How can a binder cover exposed nonpolar side chains while satisfying the polar groups beside them? That is the problem posed by this site on the Holliday junction resolvase RusA, a prophage-encoded endonuclease from Deinococcus. Its strands present tryptophan, proline, leucine and phenylalanine, while a neighbouring helix offers histidine, glutamine and glutamate.

Target sequence: MLSLWIPGEALSLNNAYFNRRGGGRTLTPEGRAFKAHVKHLVLQERPALPARGRLALTLQFHGHWETKAGEPRRRDLSNAVKLLEDALFDALGMDDCRVRALSVTATQSDTPGMFVRLETI

Starting nanobody (VHH): QVQLQESGGGLVQAGGSLRLSCAASGSVISRANVTWYRQAPGKQREWVATMYKNGNKPYASSVEGRFTLSRDNAKNTVYLQMNSLKPEDTAVYYCNLFYDNTLYWGQGTQVTVSS

In silico complex, binder last:
């Protein structure tokens, strides 16, 4: 099992990459810093995950997801999910196709950060 | 249950320095990730810096080069040395500890930087 708390507001996929001429993607400085941050956390935890089999991924995005009136802010959760997944599985050296259960929430919180849990099914 | 206590805040002129302390109960600092957040009036709380249990110390770009984390495991305390302070560093500073899948908070310490 892997369990992480990644402090700070979620960075969207659109702010982490830009497209290269001739195809492919290039990391922005913000995207590079975020992926390095995730890599350091993964290396610190030294997770013992099996080389094969199915995985369940839980993501909780904490931060400023609601207005003062309690209405949803205009933030794209799916783009934040894609970036965090990309960073996580790059750091693990694993294929994300092994994910067979995915749970994602966005929570209004004074503590900006992302909770990650990855476990076998 | 872990308890956290911030200290070291105060009033300082721009260009000055302060050292904040985050002391934890128990002997958990060496086994935890300790994060400083700050919140200026009317703004949302923002990440400042993290001391990971393996010793890595990432900083927000707005404080890189000016703020330095250190840890004293014998005192179960993390320090945030804040140099070259600017009026925009004025905020309540909170420490946060992630240990055994649980987040713990301190009550905050006020830092005010006058021009």
């Amino acid at each position: 099992m892997l369990s992480l708390w990644i402090p700070g507001e979620a960075l969207s996929l659109n702010n982490a990459y830009f497209n290269r001429r001739g195809g492919g993607r290039t990391l922005t400085p913000e995207g590079r810093a975020f992926k390095a941050h995730v890599k350091h956390l993964v290396l610190q935890e030294r997770p013992a995950l099996p080389a094969r089999g199915r995985l369940a991924l839980t993501l909780q995005f904490h931060g400023h997801w609601e207005t003062k009136a309690g209405e949803p802010r205009r933030r794209d959760l799916s783009n934040a999910v894609k970036l965090l997944e990309d960073a996580l599985f790059d750091a693990l050296g694993m294929d994300d196709c092994r994910v067979r259960a995915l749970s994602v929430t966005a929570t209004q919180s004074d503590t900006p950060g992302m909770f990650v849990r990855l476990e076998t099914i | 249950q872990v308890q956290l206590q911030e200290s070291g805040g105060g009033l300082v002129q721009a260009g000055g320095s302060l050292r904040l302390s985050c002391a934890a109960s128990g002997s958990v600092i060496s086994r935890a990730n300790v994060t400083w957040y700050r919140q200026a009036p009317g703004k949302q709380r923002e990440w400042v810096a993290t001391m990971y249990k393996n010793g890595n110390k990432p900083y927000a770009s707005s404080v890189e080069g000016r703020f330095t984390l250190s840890r004293d495991n014998a005192k179960n305390t993390v320090y945030l040395q804040m140099n070259s302070l600017k009026p925009e560093d004025t905020a309540v500073y909170y420490c946060n500890l992630f240990y055994d899948n649980t987040l713990y908070w301190g009550q905050g310490t006020q830092v005010t930087v006058s021009s």

All structures and outcomes here are computed rather than measured, with changes in binding reflecting how a structure prediction model rates each variant's interface. Numbering runs sequentially along each chain and follows no antibody scheme. Each variant is made from, and compared with, the best design so far, called the parent sequence.

## Variant 1: L103N

What happens when leucine 103 in the binder's CDR3 becomes asparagine?

Result: Predicted affinity falls, and the parent sequence stays. The leucine rests against target W5, whereas the variant cannot be confidently placed on the target. A polar amide is probably a poor cover for the indole ring.

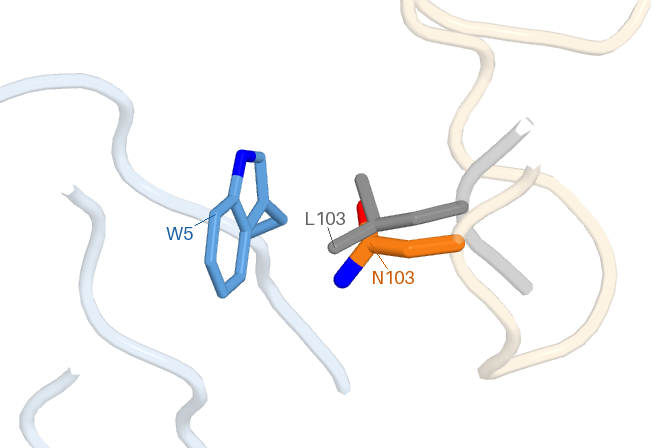
L103N beside target W5, with the old side chain in gray, the new one in orange and the target in blue. These views use one predicted model apiece and draw its polar contacts as dashes; the discussion ignores those that don't recur across predictions.

## Variant 2: N33A and T35F

How does CDR1 respond to shrinking one side chain and enlarging another?

Result: The pair is predicted to be tolerated, but is not carried forward. Alanine gives up the hydrogen bond from binder N33 to target Q44. Phenylalanine keeps the threonine's contact with target P7 and also reaches W5. A loss and a gain may cancel, or both may matter little.

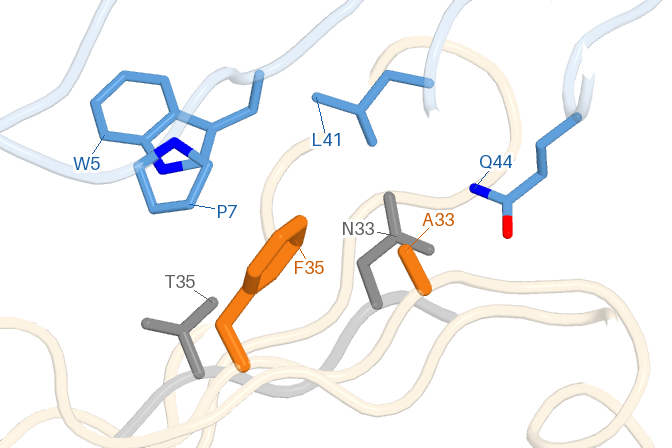
N33A and T35F with target W5, P7, L41 and Q44.

## Variant 3: N33F

What does an aromatic ring do at CDR1 position 33?

Result: It is predicted to weaken binding and is dropped. The asparagine hydrogen-bonds to target Q44, while phenylalanine yields no reliable model of the complex. Since alanine is tolerated here alongside T35F, bulk is a likelier cause than the missing bond.

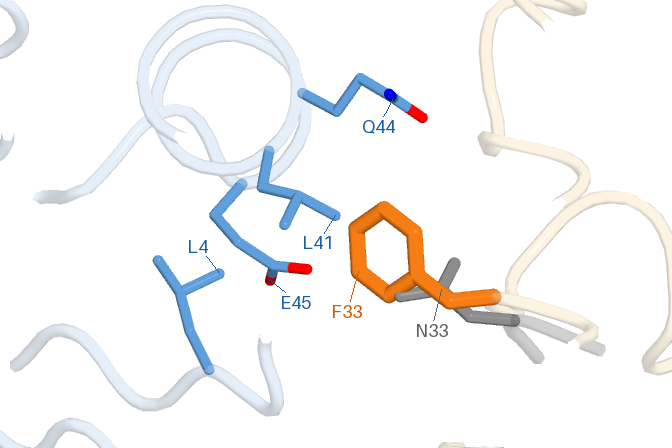
N33F among target L4, L41, Q44 and E45.

## Variant 4: N54L

Does it matter whether CDR2 position 54 holds an amide or a hydrocarbon?

Result: Predicted affinity holds steady, and the parent sequence is unchanged. Both residues lie against target Q44 and hydrogen-bond to it through their backbone, which may explain why the side chain can change.

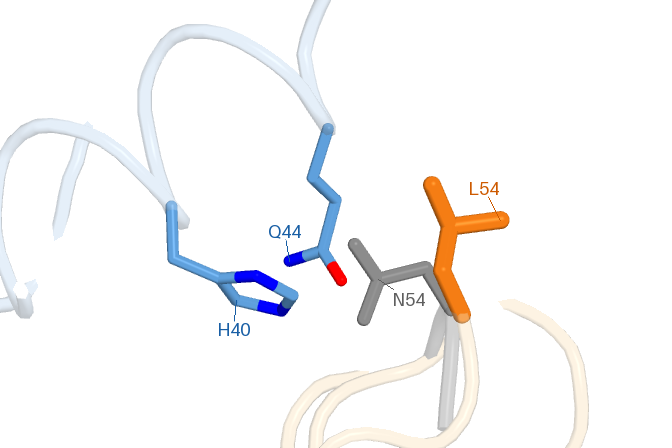
N54L near target H40 and Q44.

## Variant 5: K53P and L103M

What follows from combining a proline in CDR2 with a methionine in CDR3?

Result: The combination is predicted to be harmful, so neither mutation is kept. In the parent sequence, binder K53 forms a salt bridge with target E45 and a backbone hydrogen bond with target Q44, while L103 covers target W5. The variant has no dependable binding geometry. Proline removes the charge and constrains the backbone, but this pair alone cannot assign the blame.

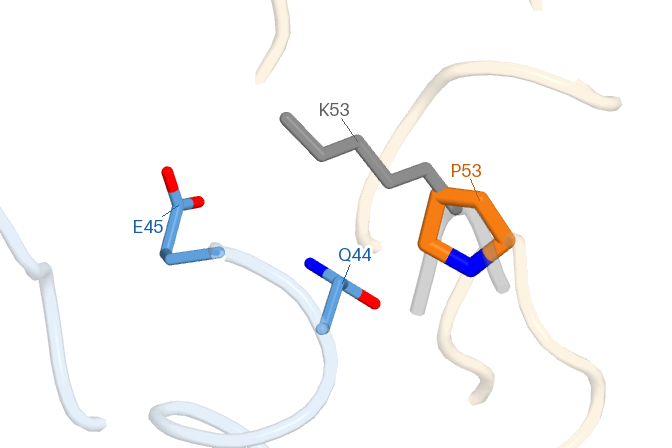
K53P with target Q44 and E45.

## Variant 6: N56P

How does proline fare at CDR2 position 56?

Result: It is predicted to be harmless, and the parent sequence stays. The asparagine only grazes target H40. The proline ring sits more fully against it, without evident benefit.

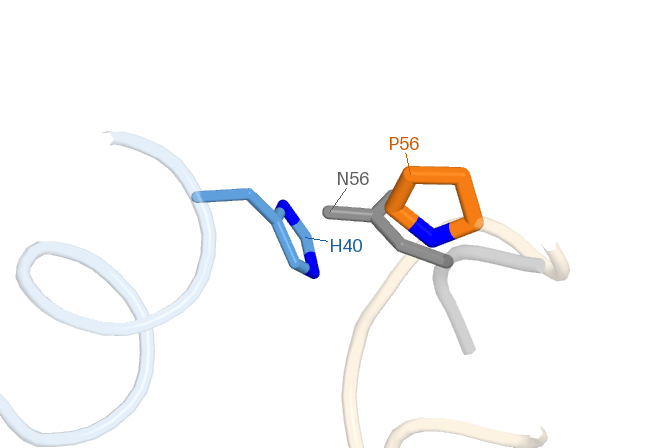
N56P next to target H40.

## Variant 7: Y52G

What happens when CDR2 position 52 loses its side chain altogether?

Result: Predicted affinity rises, and Y52G enters the parent sequence. The tyrosine hydrogen-bonds to target H37 and leans on H37 and L41, whereas glycine hardly reaches target Q44. Elsewhere, binder W47 now meets target H37, binder Y37 meets target P7, and binder N33 switches its hydrogen bond from target Q44 to E45, although binder R45 leaves target D110. Removing the large ring plausibly lets the surrounding surface settle into a better fit.

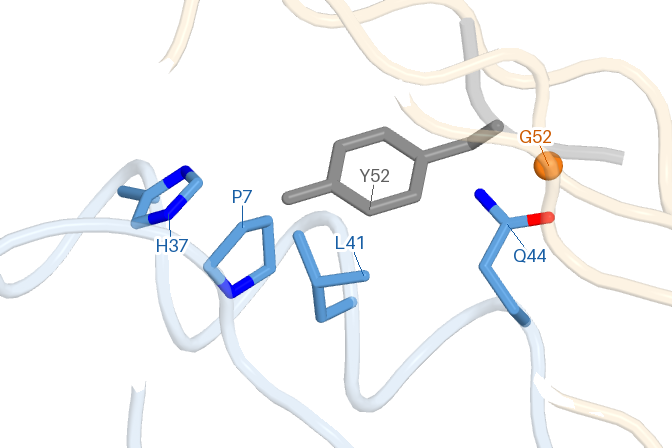
Y52G with target P7, H37, L41 and Q44.

## Variant 8: N96K

What is the effect of lysine at position 96, at the base of CDR3?

Result: The mutation is predicted to be severely damaging and is discarded. The asparagine just brushes target W5, and with lysine no confident complex emerges. A long, charged side chain may find neither room nor enough water beside that ring.

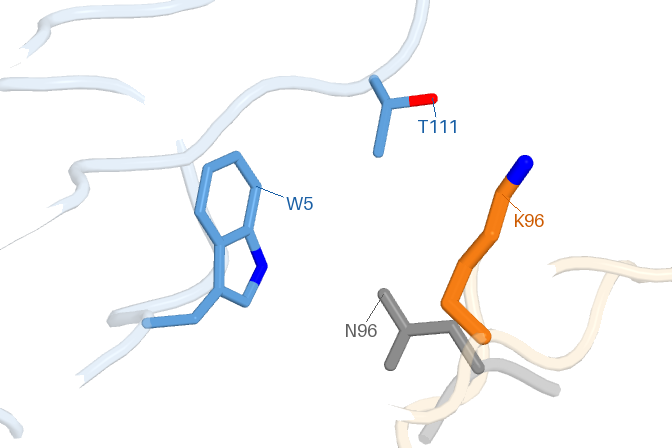
N96K near target W5 and T111.

## Variant 9: G52Q

How does glutamine compare with glycine at CDR2 position 52?

Result: Predicted affinity falls, so glycine remains. Glutamine contacts target L41 and Q44, but binder N33 returns from target E45 to Q44, and binder N54 loses a hydrogen bond to the target Q44 backbone. As with tyrosine, a large residue here seems to gain contacts at its neighbours' expense.

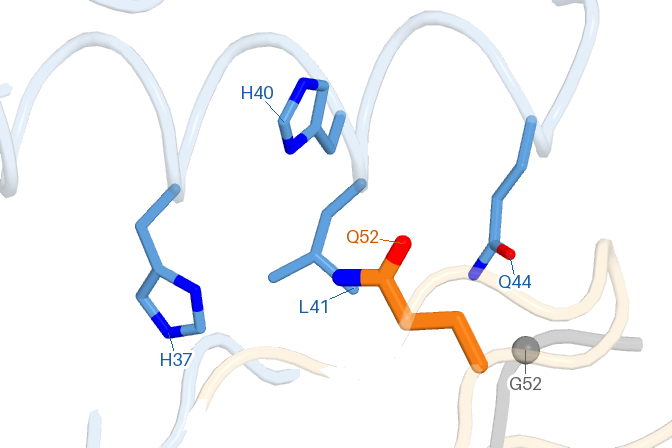
G52Q facing target H37, H40, L41 and Q44.

## Variant 10: N56F

What does phenylalanine do at CDR2 position 56?

Result: Predicted affinity is about the same, and the mutation is not kept. The asparagine's glancing contacts with target H40 and Q44 give way to a ring resting on H40. As with proline, closer contact with this histidine appears to add little.

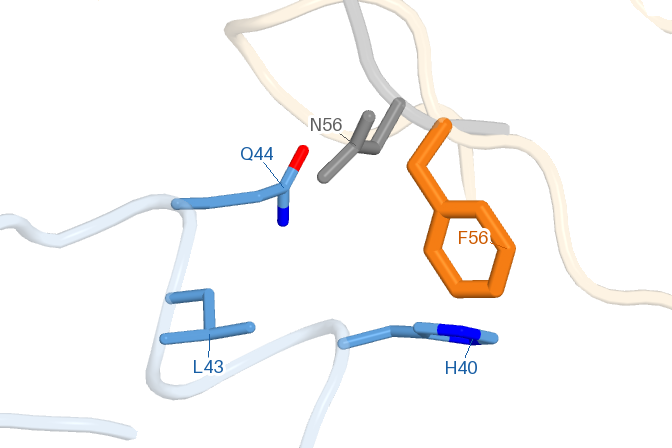
N56F with target H40, L43 and Q44.

## Variant 11: N101P

How does CDR3 respond to proline at position 101?

Result: Proline is predicted to be tolerated, leaving the parent sequence as it is. The asparagine's hydrogen bond to target S3 disappears, as does the backbone bond from binder K53 to target Q44. Binder D100 may compensate, since it now hydrogen-bonds to S3 and forms a salt bridge with target R117.

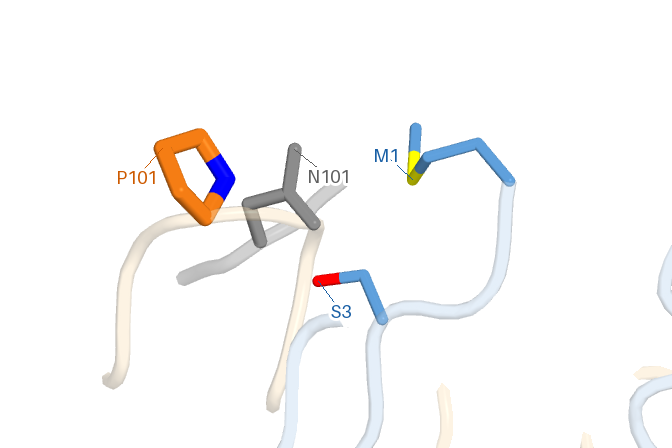
N101P near target M1 and S3.

## Variant 12: L103M

What does methionine do on its own at CDR3 position 103?

Result: It is predicted to be harmless, though leucine is retained. Methionine covers target W5 as leucine does, which together with L103N suggests a need for a nonpolar side chain. This also points to K53P as the trouble in variant 5, although the parent sequence has since changed.

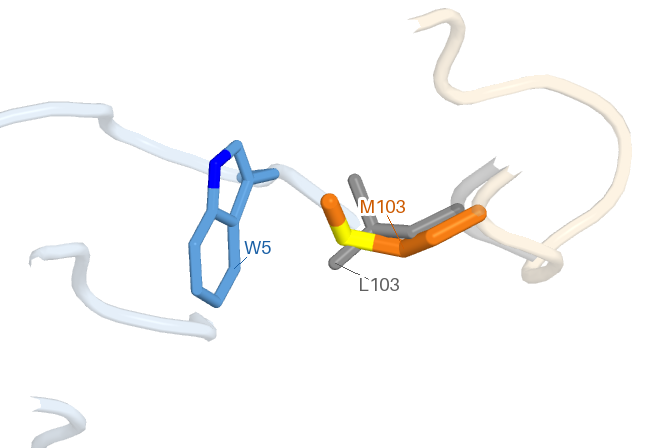
L103M beside target W5.

## Variant 13: T35E

What happens when CDR1 threonine 35 becomes glutamate?

Result: Predicted affinity falls sharply, and threonine stays. It sits against target P7, while the glutamate variant has no trustworthy placement. Phenylalanine fits here in variant 2, so burying a charge against a nonpolar surface is a likelier problem than size.

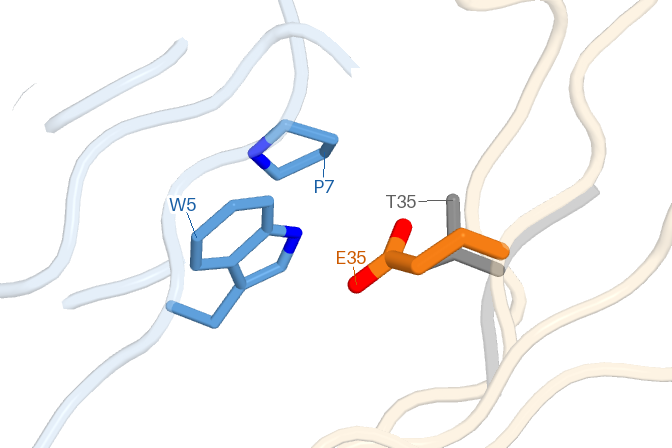
T35E with target W5 and P7.

## Variant 14: P58H

What comes of exchanging proline for histidine at CDR2 position 58?

Result: The mutation is predicted to strengthen binding greatly and joins the parent sequence. Proline contacts target H40. Histidine keeps that contact and adds both packing and a hydrogen bond with target H37. A ring with polar nitrogens appears well matched to these histidines, outweighing the loss of binder N54's bond to the target Q44 backbone.

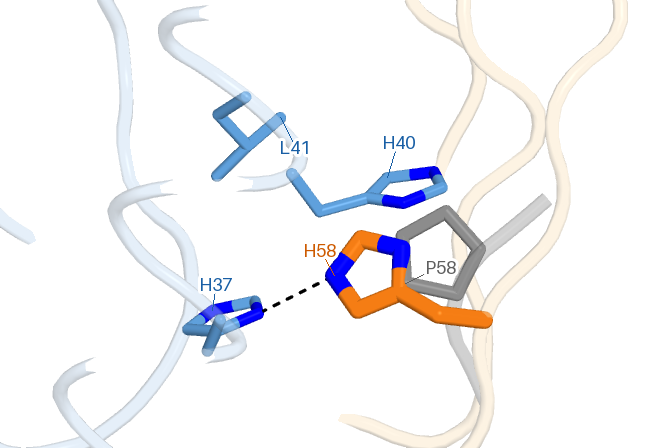
P58H with target H37, H40 and L41.

## Variant 15: F98P and N101T

How do proline at 98 and threonine at 101 act together in CDR3?

Result: They are predicted to be very harmful, and both are dropped. Binder F98 lies across target S3, L4, W5 and F115, and binder N101 hydrogen-bonds to S3. Neither replacement keeps a lasting contact. Because position 101 tolerates proline, F98P is the likelier cause, through lost packing or an altered backbone, but it is not tested alone.

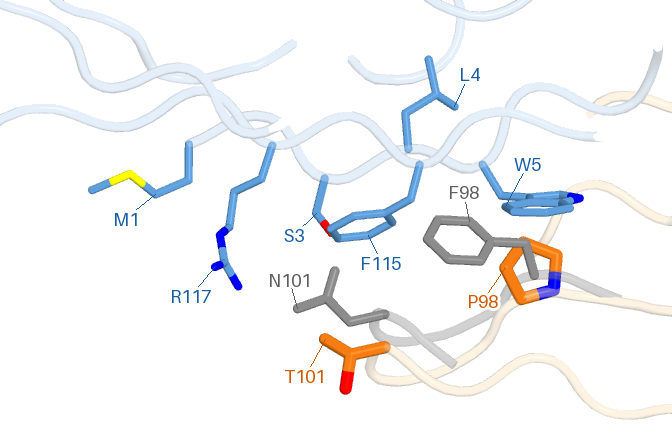
F98P and N101T with target M1, S3, L4, W5, F115 and R117.

## Variant 16: G52S and N56A

What is the effect of serine at 52 together with alanine at 56 in CDR2?

Result: The pair is predicted to be advantageous, and both mutations pass into the parent sequence. The old residues only skim the target helix, while both new ones settle against target Q44, although binder N54 loses its backbone hydrogen bond to that residue. Small side chains may fill the space without crowding it. This variant does not separate their contributions.

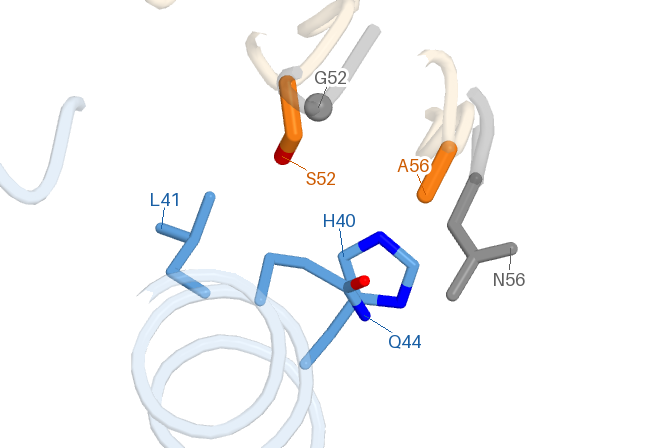
G52S and N56A with target H40, L41 and Q44.

## Variant 17: F98Y

What does adding a hydroxyl to the ring at CDR3 position 98 do?

Result: It is predicted to weaken binding, so phenylalanine stays. Tyrosine gains a hydrogen bond to the target S3 backbone and still meets L4 and W5, but no longer packs against S3 or F115. The hydrogen bonds from binder N33 to target E45 and binder R45 to target T111 also go, while others form to target Q44. Accommodating the hydroxyl may shift the binder out of its better fit.

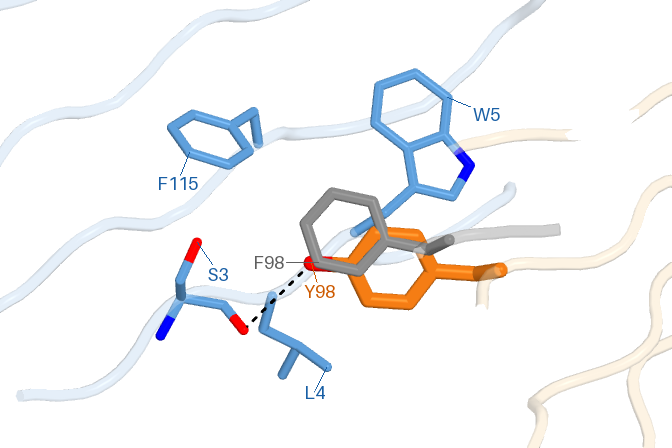
F98Y among target S3, L4, W5 and F115.

## Variant 18: S52G

What happens if CDR2 position 52 returns to glycine while A56 remains?

Result: Predicted affinity falls, and serine is retained. Binder positions 52 and 56 both lose their packing against target Q44, and binder N33 loses its bond to target E45, although K53 regains a backbone bond to target Q44. This isolates a contribution from serine, at least when alanine occupies position 56.

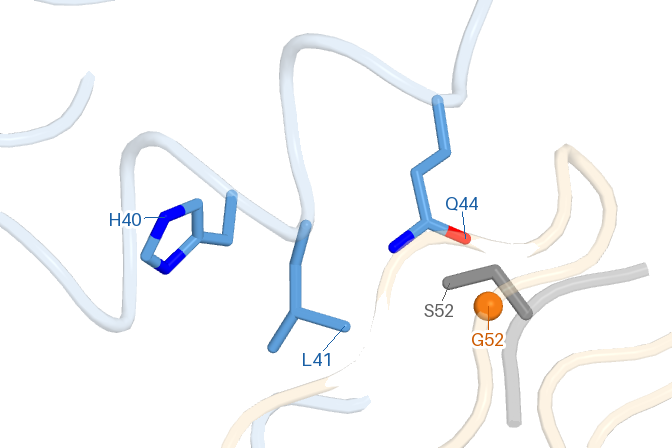
S52G near target H40, L41 and Q44.

## What this target wants

The best design is variant 16, which carries Y52S, N56A and P58H and has a far higher predicted affinity than the starting nanobody.

Final sequence: QVQLQESGGGLVQAGGSLRLSCAASGSVISRANVTWYRQAPGKQREWVATMSKNGAKHYASSVEGRFTLSRDNAKNTVYLQMNSLKPEDTAVYYCNLFYDNTLYWGQGTQVTVSS

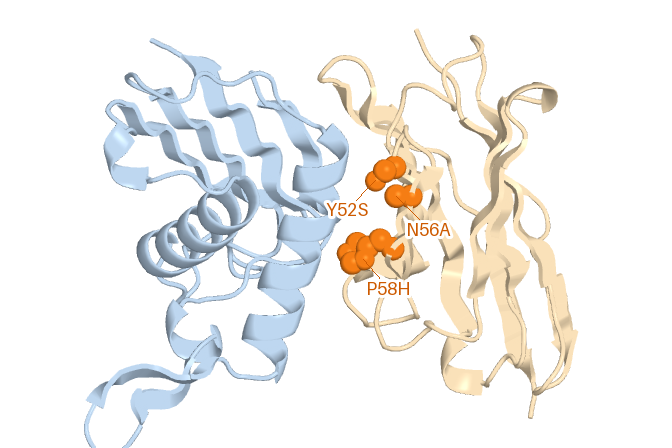
The final complex, with the target in pale blue, the binder in pale orange and the side chains changed by Y52S, N56A and P58H as orange spheres.

Over the target's strands, the predictions favor an uncharged, largely nonpolar cover. Binder F98 spans target S3, L4, W5 and F115, leucine or methionine at 103 covers W5, and binder T35 meets P7. The binder's framework contributes too, although its residues are not varied: Y37 hydrogen-bonds to target W5 and the P112 backbone, R45 bonds to target T111, and W47 lies against target P7 and H37.

Along the helix, the predictions favor polar partners of the right size. Histidine at binder position 58, engaging target H37 and H40, gives the largest single gain. Position 52 does best with a small residue, serine ahead of glycine when paired with A56. Binder N33 and K53 pair with target E45, while binder positions 54 and 56, like 101 in CDR3, accept some variety.

The predictions disfavor glutamate at binder position 35, lysine at 96 and asparagine at 103, all of which bring charge or polarity toward target W5 or P7. They also argue against bulk at binder positions 33 and 52, tyrosine at 98, and probably proline at 53 or 98.